# Fitting a nanobody to a Bacillus DUF2314 domain-containing protein

This site on a Bacillus DUF2314 domain-containing protein posed a mixed chemical problem. A tryptophan and a leucine offered nonpolar surface, but they lay among charged side chains and exposed backbone groups, which are costly to bury without a partner. Every structure, gain, loss and tie described here was a computational estimate, not a measurement.

Target sequence: MTWYLDNVYELNKEAPYTFYLPSSEVLEKLKVGDLVKLIFVSKNEEEDGFNGERMWVEIIERNEKKFVGELSNEPYRLDLKIGDKISFGMENICGARRSRVSNAGA

Starting nanobody: QVQLVESGGGLVQTGGSLRLSCAASGRTISNYVMGWFRQAPGKEREFVSSISWIGGSTFYANSVKGRFTISRDNAKNTVYLQMNSLKAEDTAVYYCAADDGSGFPYIREELYEYWGQGTQVTVSS

A model of the two together, with the target as the first chain:
């Protein structure tokens, strides 16, 4: 594996005034179909300074604080593709959005 | 937090040209994927164009290919949409959108985190 997911709790601890976490309310409500943003860190150092990328992942499974999702945007450089399955925890989530709502009303 | 403000909209005749600007503030957008979307009255918002953060890759909706050009000026923290050979069907509110992902340009609107308020473009015959 040529990459790993960054720990956003550590990033927030290092930069508490500039790197914010999603609220606990948002994280508690995450469900299948929601989008989360994860930080993919490259294990390879590049001459041009590339060290990773932030990408969206659609949740396809949740078990308490552990998730499985599918990559939802094409990577710039990392060896991944749209639809790849990504396992992650709450400590990996730097952003969240509700997926597109069905056109059918409740 | 990023604030996006579109400008350059207006009334233009069929066949004319118009350049939209999207000025960003709060953070630099040099490493953001940027996009343009539009919404005509009574229709769903649709993708127009997007550009990657290095300025290499661009995507265009088929309806605008060859007529519209997306570009960015990182020194001005601004993205442009040059619209040539305008048609009546180009009439819409145009929205600028941004996301701090580092992948290729996106076409799905739900992947963009930040949005401007829109600027009206009206193409009269």
């Amino acid at each position: 594996m040529t990459w790993y997911l960054d720990n956003v709790y550590e990033l927030n601890k290092e930069a508490p005034y500039t790197f914010y976490l999603p609220s606990s309310e948002v994280l508690e409500k995450l469900k299948v179909g929601d989008l989360v943003k994860l930080i993919f860190v490259s294990k390879n150092e590049e001459e041009d300074g590339f060290n990773g990328e932030r990408m969206w992942v659609e949740i396809i499974e949740r078990n308490e604080k552990k998730f499985v999702g599918e990559l939802s945007n094409e990577p710039y450089r990392l060896d991944l593709k749209i639809g790849d399955k990504i396992s992650f925890g709450m400590e990996n989530i730097c952003g969240a959005r509700r997926s597109r709502v069905s056109n059918a009303g409740a | 937090q990023v604030q996006l403000v579109e400008s350059g909209g207006g009334l233009v005749q069929t066949g004319g040209s118009l350049r939209l600007s999207c000025a960003a503030s709060g953070r630099t957008i040099s490493n953001y994927v940027m996009g343009w979307f539009r919404q005509a009255p009574g229709k769903e918002r649709e993708f127009v164009s997007s550009i990657s953060w290095i300025g290499g890759s661009t995507f265009y909706a088929n309806s605008v290919k060859g007529r519209f050009t997306i570009s960015r000026d990182n020194a001005k923290n601004t993205v442009y949409l040059q619209m040539n050979s305008l048609k009546a069907e180009d009439t819409a509110v145009y929205y600028c959108a941004a996301d701090d992902g580092s992948g290729f340009p996106y076409i799905r609107e739900e992947l963009y985190e930040y949005w401007g308020q829109g600027t009206q473009v009206t193409v009269s015959s």

Numbering is sequential along each chain, not by an antibody scheme. The starting binder relied mostly on its CDR3 loop: D99 and D100 paired with target K37, while Y106 and L111 rested against target W56. Each step changed the reference, meaning the best binder design up to that point.

## Step 1: D99S and F104R

Against the target, the variant with D99S and F104R was predicted to perform far better than the starting design. In CDR3, S99 kept a hydrogen bond to target W56 but gave up aspartate's packing there and its salt bridge to target K37. Binder R104 preserved the backbone hydrogen bond with target E74, adding a salt bridge to it and contact with target P75. Either change could have driven the gain, and both were carried forward.

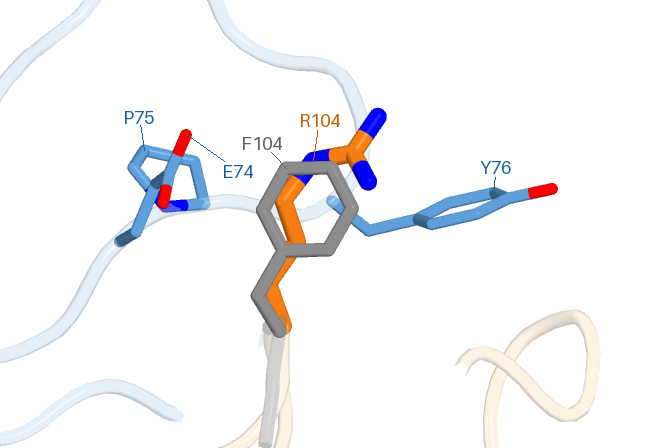
F104R beside target E74, P75 and Y76, with the old side chain gray, the new one orange and target residues blue. Each close-up shows one of several predicted models, with close polar atoms joined by dashes; only those that persist from model to model count as bonds in the text.

## Step 2: G101Y

G101Y likely made a far poorer binder than the reference. This CDR3 glycine had only grazed target K37 and R54, and with tyrosine the binder could not be placed reliably. The loop, in this sequence, may have needed glycine's small size or flexibility. The change was dropped.

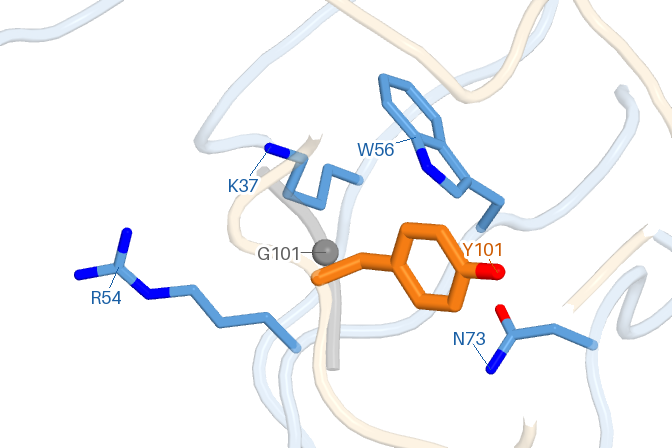
G101Y with target K37, R54, W56 and N73.

## Step 3: S99R and R108Q

With S99R and R108Q in CDR3, the binder was predicted to bind far less tightly. Its S99 had hydrogen-bonded to target W56, and its R108 had paired with target E58. No dependable pose emerged, so repulsion near target K37 and loss of the salt bridge remained only possible explanations. Neither change was kept.

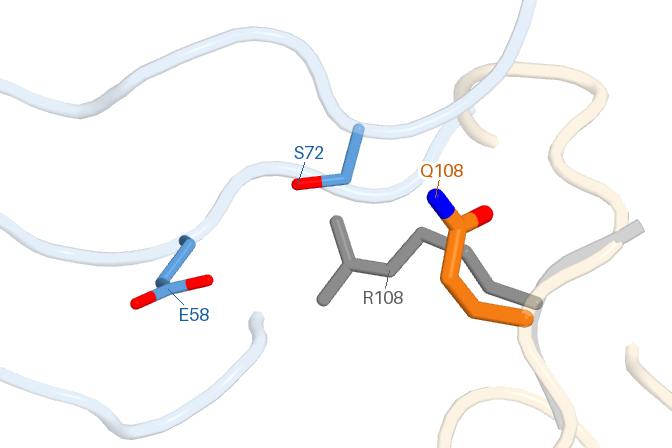
R108Q, laid onto the earlier pose, with target E58 and S72.

## Step 4: R104T and Y112R

In the model, R104T and Y112R left the binder far worse at binding. In CDR3, R104 had engaged target E74 and P75, whereas Y112 had only brushed target R97. The variant had no trustworthy placement, and the cost of removing one positive charge could not be separated from that of adding another. The reference stood.

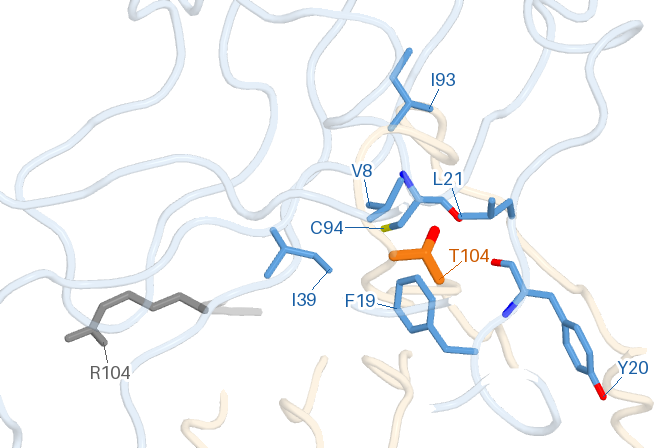
R104T, laid onto the earlier pose, with target residues including F19, Y20 and L21.

## Step 5: N31E

Given N31E, the binder was expected to bind better. This CDR1 position went from slight contact with target R54 to a backbone hydrogen bond with it. A negative charge near that arginine plausibly helped, although no salt bridge appeared. N31E joined the reference.

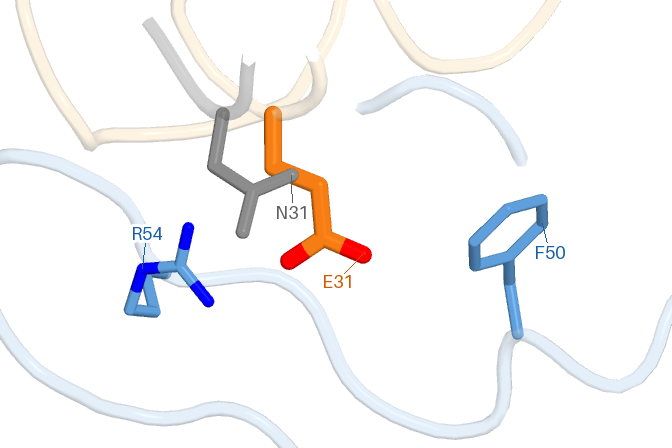
N31E with target F50 and R54.

## Step 6: G101Y and I107D

The variant combining G101Y and I107D performed better than the reference in the prediction. Binder Y101 now lay against target W56 and N73, while position 107, also in CDR3, made no steady target contact before or after. The pose shifted: binder Q1 and R27 reached target Y20 and T18, respectively, and binder D100 gained a salt bridge to target R54. Binder S99, D100 and S102 each lost a hydrogen bond.

Since G101Y had fared badly in step 2, its effect apparently depended on I107D, the newly present E31, or both. Both changes were kept.

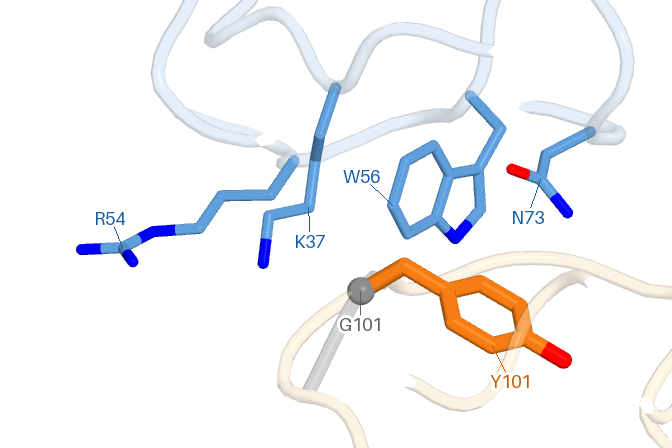
G101Y beside target K37, R54, W56 and N73.

## Step 7: L111F

L111F likely gave a better binder than the reference. The CDR3 phenylalanine retained leucine's packing against target L35 and W56 and its backbone hydrogen bond to the latter, and also reached target S72. The larger ring probably covered this patch more fully, outweighing a lost salt bridge between binder E109 and target R100. It was carried forward.

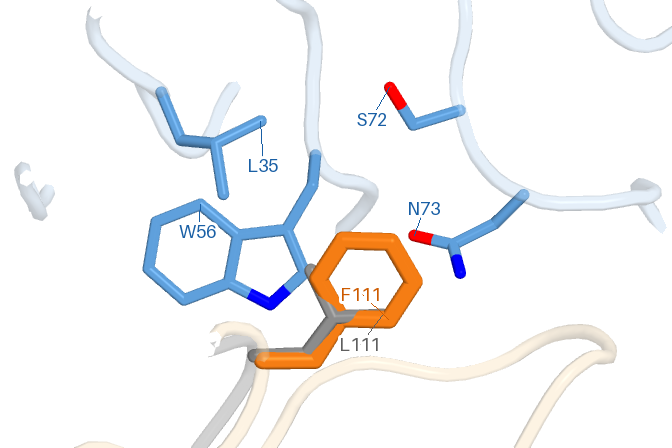
L111F with target L35, W56, S72 and N73.

## Step 8: S99D

With S99D, the modelled binder held the target far less tightly. Serine had only skimmed target K37 and W56. The restored aspartate formed a salt bridge with that lysine, but binder E113 lost both its own bridge to it and its packing against target W56. The two acids may have competed for one partner, so that a new salt bridge came at a net cost. Serine stayed.

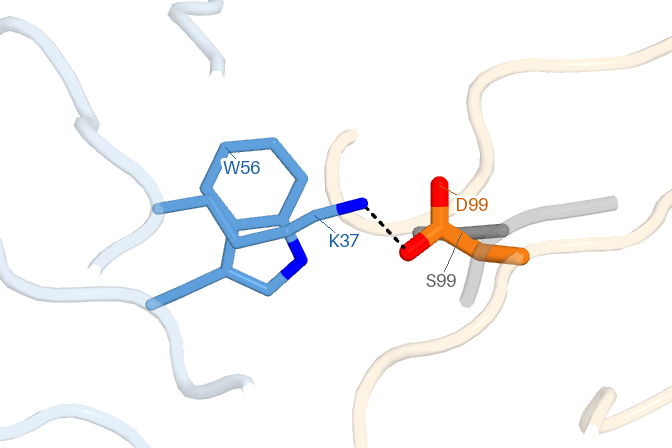
S99D with target K37 and W56.

## Step 9: Y101T and E113F

In the model, Y101T and E113F made binding far worse, with no reliable pose. Both original CDR3 residues had covered target W56, and binder E113 had also paired with target K37. Losing the ring, the charge or both could have been responsible. The pair was discarded.

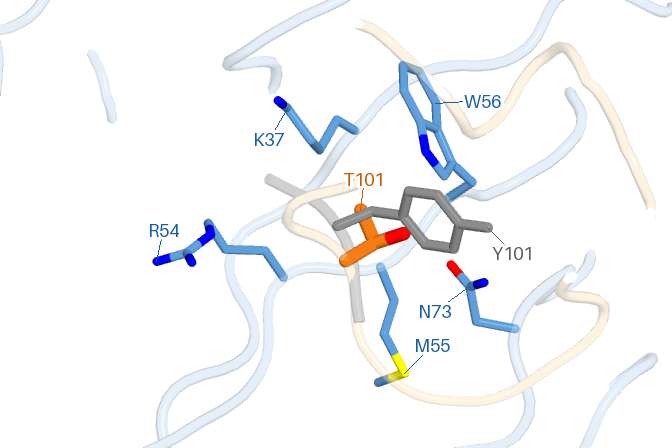
Y101T with target K37, R54, M55, W56 and N73.

## Step 10: Y101F

Given Y101F, the binder was expected to bind about as well as the reference. Phenylalanine met target W56 and N73 as tyrosine had, and binder R104 regained a salt bridge to target E74. The tie suggested that the hydroxyl added little to the ring's contribution. The reference kept Y101.

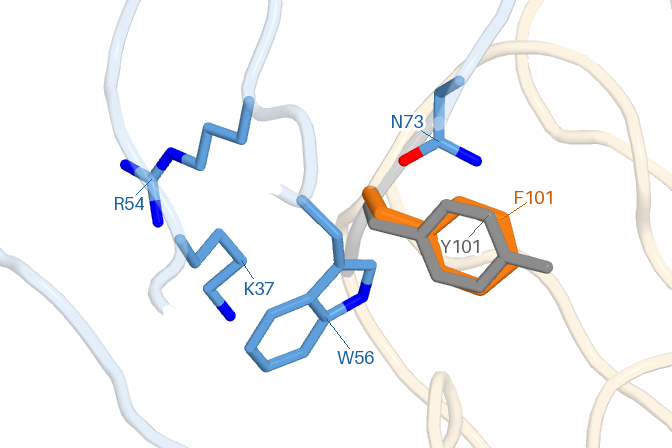
Y101F with target K37, R54, W56 and N73.

## Step 11: S102I

Against the target, the S102I variant was predicted to perform far worse than the reference. At this CDR3 position, isoleucine kept the backbone pairing with target R54 but replaced serine's hydrogen bond to target E53 with simple packing. Binder Y101 and G103 lost contacts with target N73, and binder Y106 lost its hydrogen bond to target Y76. Despite some new contacts, the branched side chain seemed to disturb the loop's fit. Serine was retained.

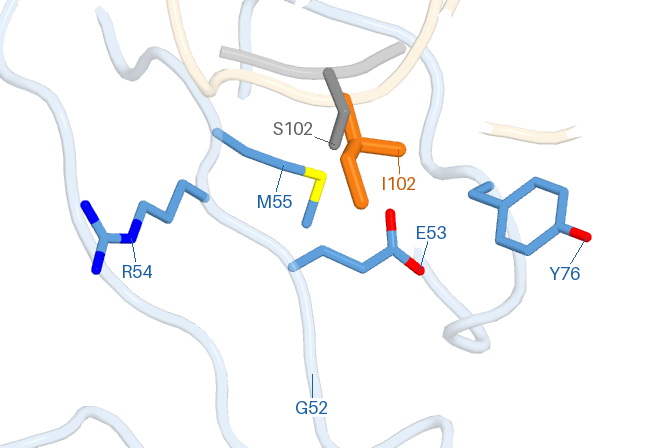
S102I with target E53, R54, M55 and Y76.

## Step 12: S102P and F111K

S102P with F111K likely produced a far poorer binder, for which no convincing pose was found. Proline lacks serine's hydroxyl and backbone NH, which could have disrupted bonding to target E53 and R54. Lysine would have brought a charge to the nonpolar patch at target L35 and W56. Either might have sufficed, and neither was kept.

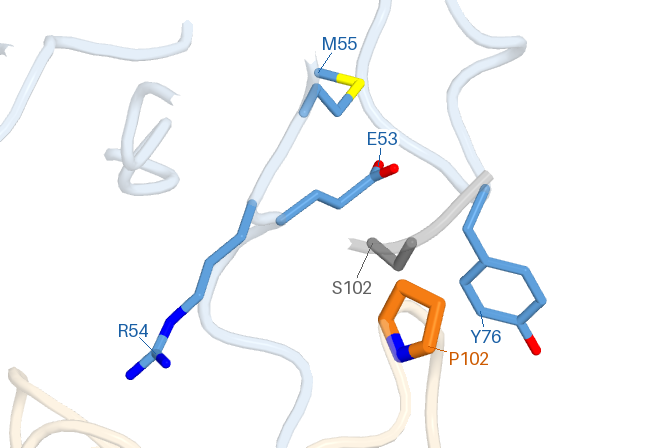
S102P with target E53, R54, M55 and Y76.

## Step 13: D100Y and G103T

With D100Y and G103T in CDR3, computed binding was far weaker and the pose uncertain. Binder D100 had bridged target K37 and R54, and the backbone of binder G103 had hydrogen-bonded to target N73. Removing the charge or crowding the glycine position could have explained the loss. The reference was unchanged.

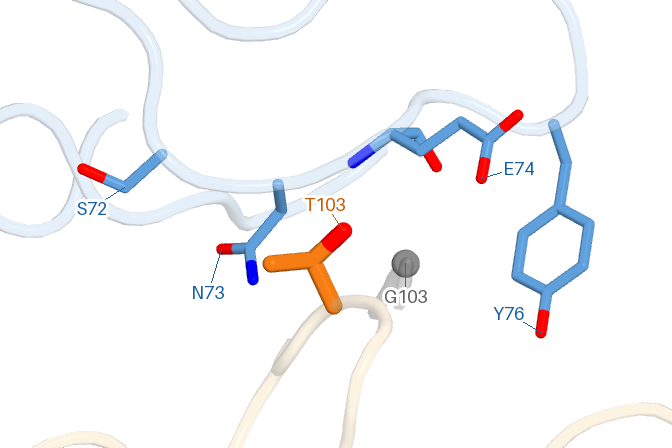
G103T, laid onto the earlier pose, with target S72, N73, E74 and Y76.

## Step 14: Y101D

In the model, Y101D left the binder far worse at binding. Aspartate still touched target W56 and N73 and even hydrogen-bonded to the latter. Neighboring contacts rearranged, however: binder S102 traded target E53 and Y76 for target E74, and binder R104 replaced G103 in bonding to target N73. A small charged group was probably a poor substitute for a ring against tryptophan. Tyrosine stayed.

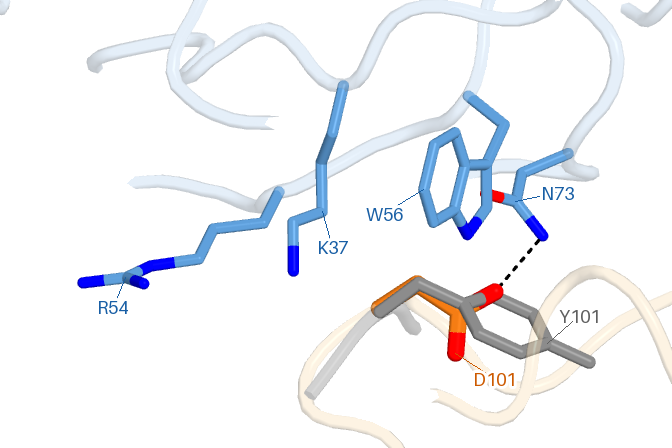
Y101D with target K37, R54, W56 and N73.

## Step 15: R27K and G103N

Given R27K and G103N, the binder was expected to bind far worse. Its CDR1 residue R27 had hydrogen-bonded to the backbone of target T18, and its G103 to target N73. Without a credible pose, contacts could not settle which change mattered. Both were dropped.

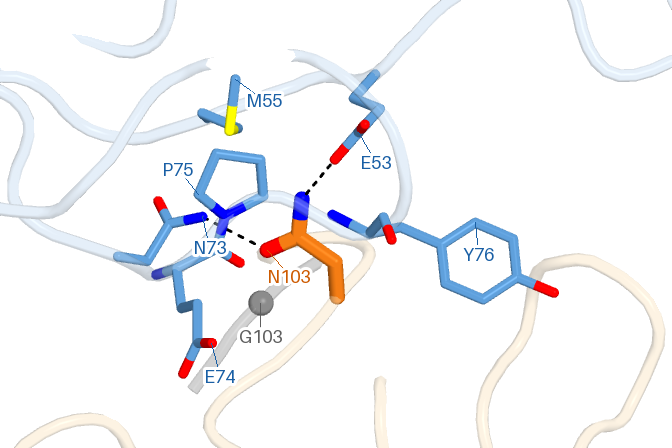
G103N with target residues including N73, E74, P75 and Y76.

## Step 16: P105Y

The P105Y variant was predicted to perform far worse than the reference and could not be positioned with confidence. The CDR3 proline had only lightly touched target S72, N73 and I82, so lost contacts explained little. It may have shaped the loop, or tyrosine may have been too large. Proline stayed.

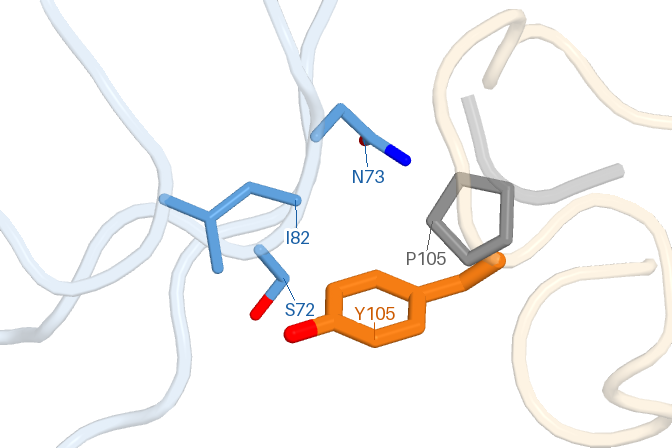
P105Y, laid onto the earlier pose, with target S72, N73 and I82.

## The resulting design

The best design came from step 7 and carried N31E, D99S, G101Y, F104R, I107D and L111F. It was predicted to bind far better than the start, with a confidently modelled interface.

Final nanobody: QVQLVESGGGLVQTGGSLRLSCAASGRTISEYVMGWFRQAPGKEREFVSSISWIGGSTFYANSVKGRFTISRDNAKNTVYLQMNSLKAEDTAVYYCAASDYSGRPYDREEFYEYWGQGTQVTVSS

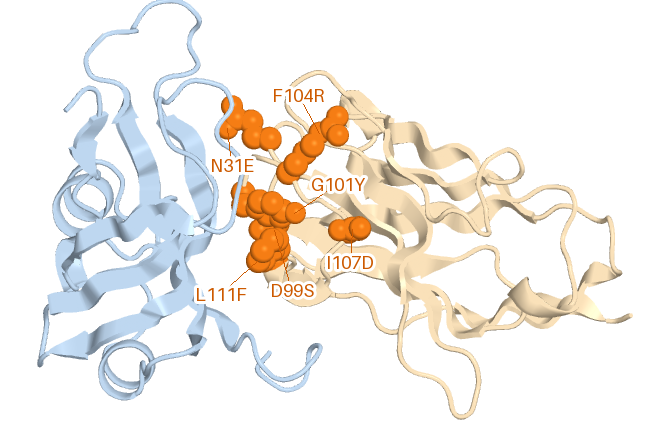
The whole final complex, with the target pale blue, the binder pale orange and side chains that differ from the start as orange spheres.

## What this target wants from a binder

The predictions favored aromatic cover around target W56: tyrosine or phenylalanine at binder position 101, in the company of E31 and D107, and phenylalanine at 111. They also favored keeping binder D100 and E113 facing target K37, though each was replaced only alongside another change, and serine over a further acid at 99.

Binder positions 102 to 104 supplied backbone hydrogen bonds to target R54, N73 and E74. The favored loop had a small polar serine at 102, glycine at 103, arginine at 104 and proline at 105, although the effects of the glycine and arginine were never isolated. The predictions argued against aspartate at binder positions 99 or 101 and bulky replacements at 102 or 105, and favored weighing each new contact against those it displaced.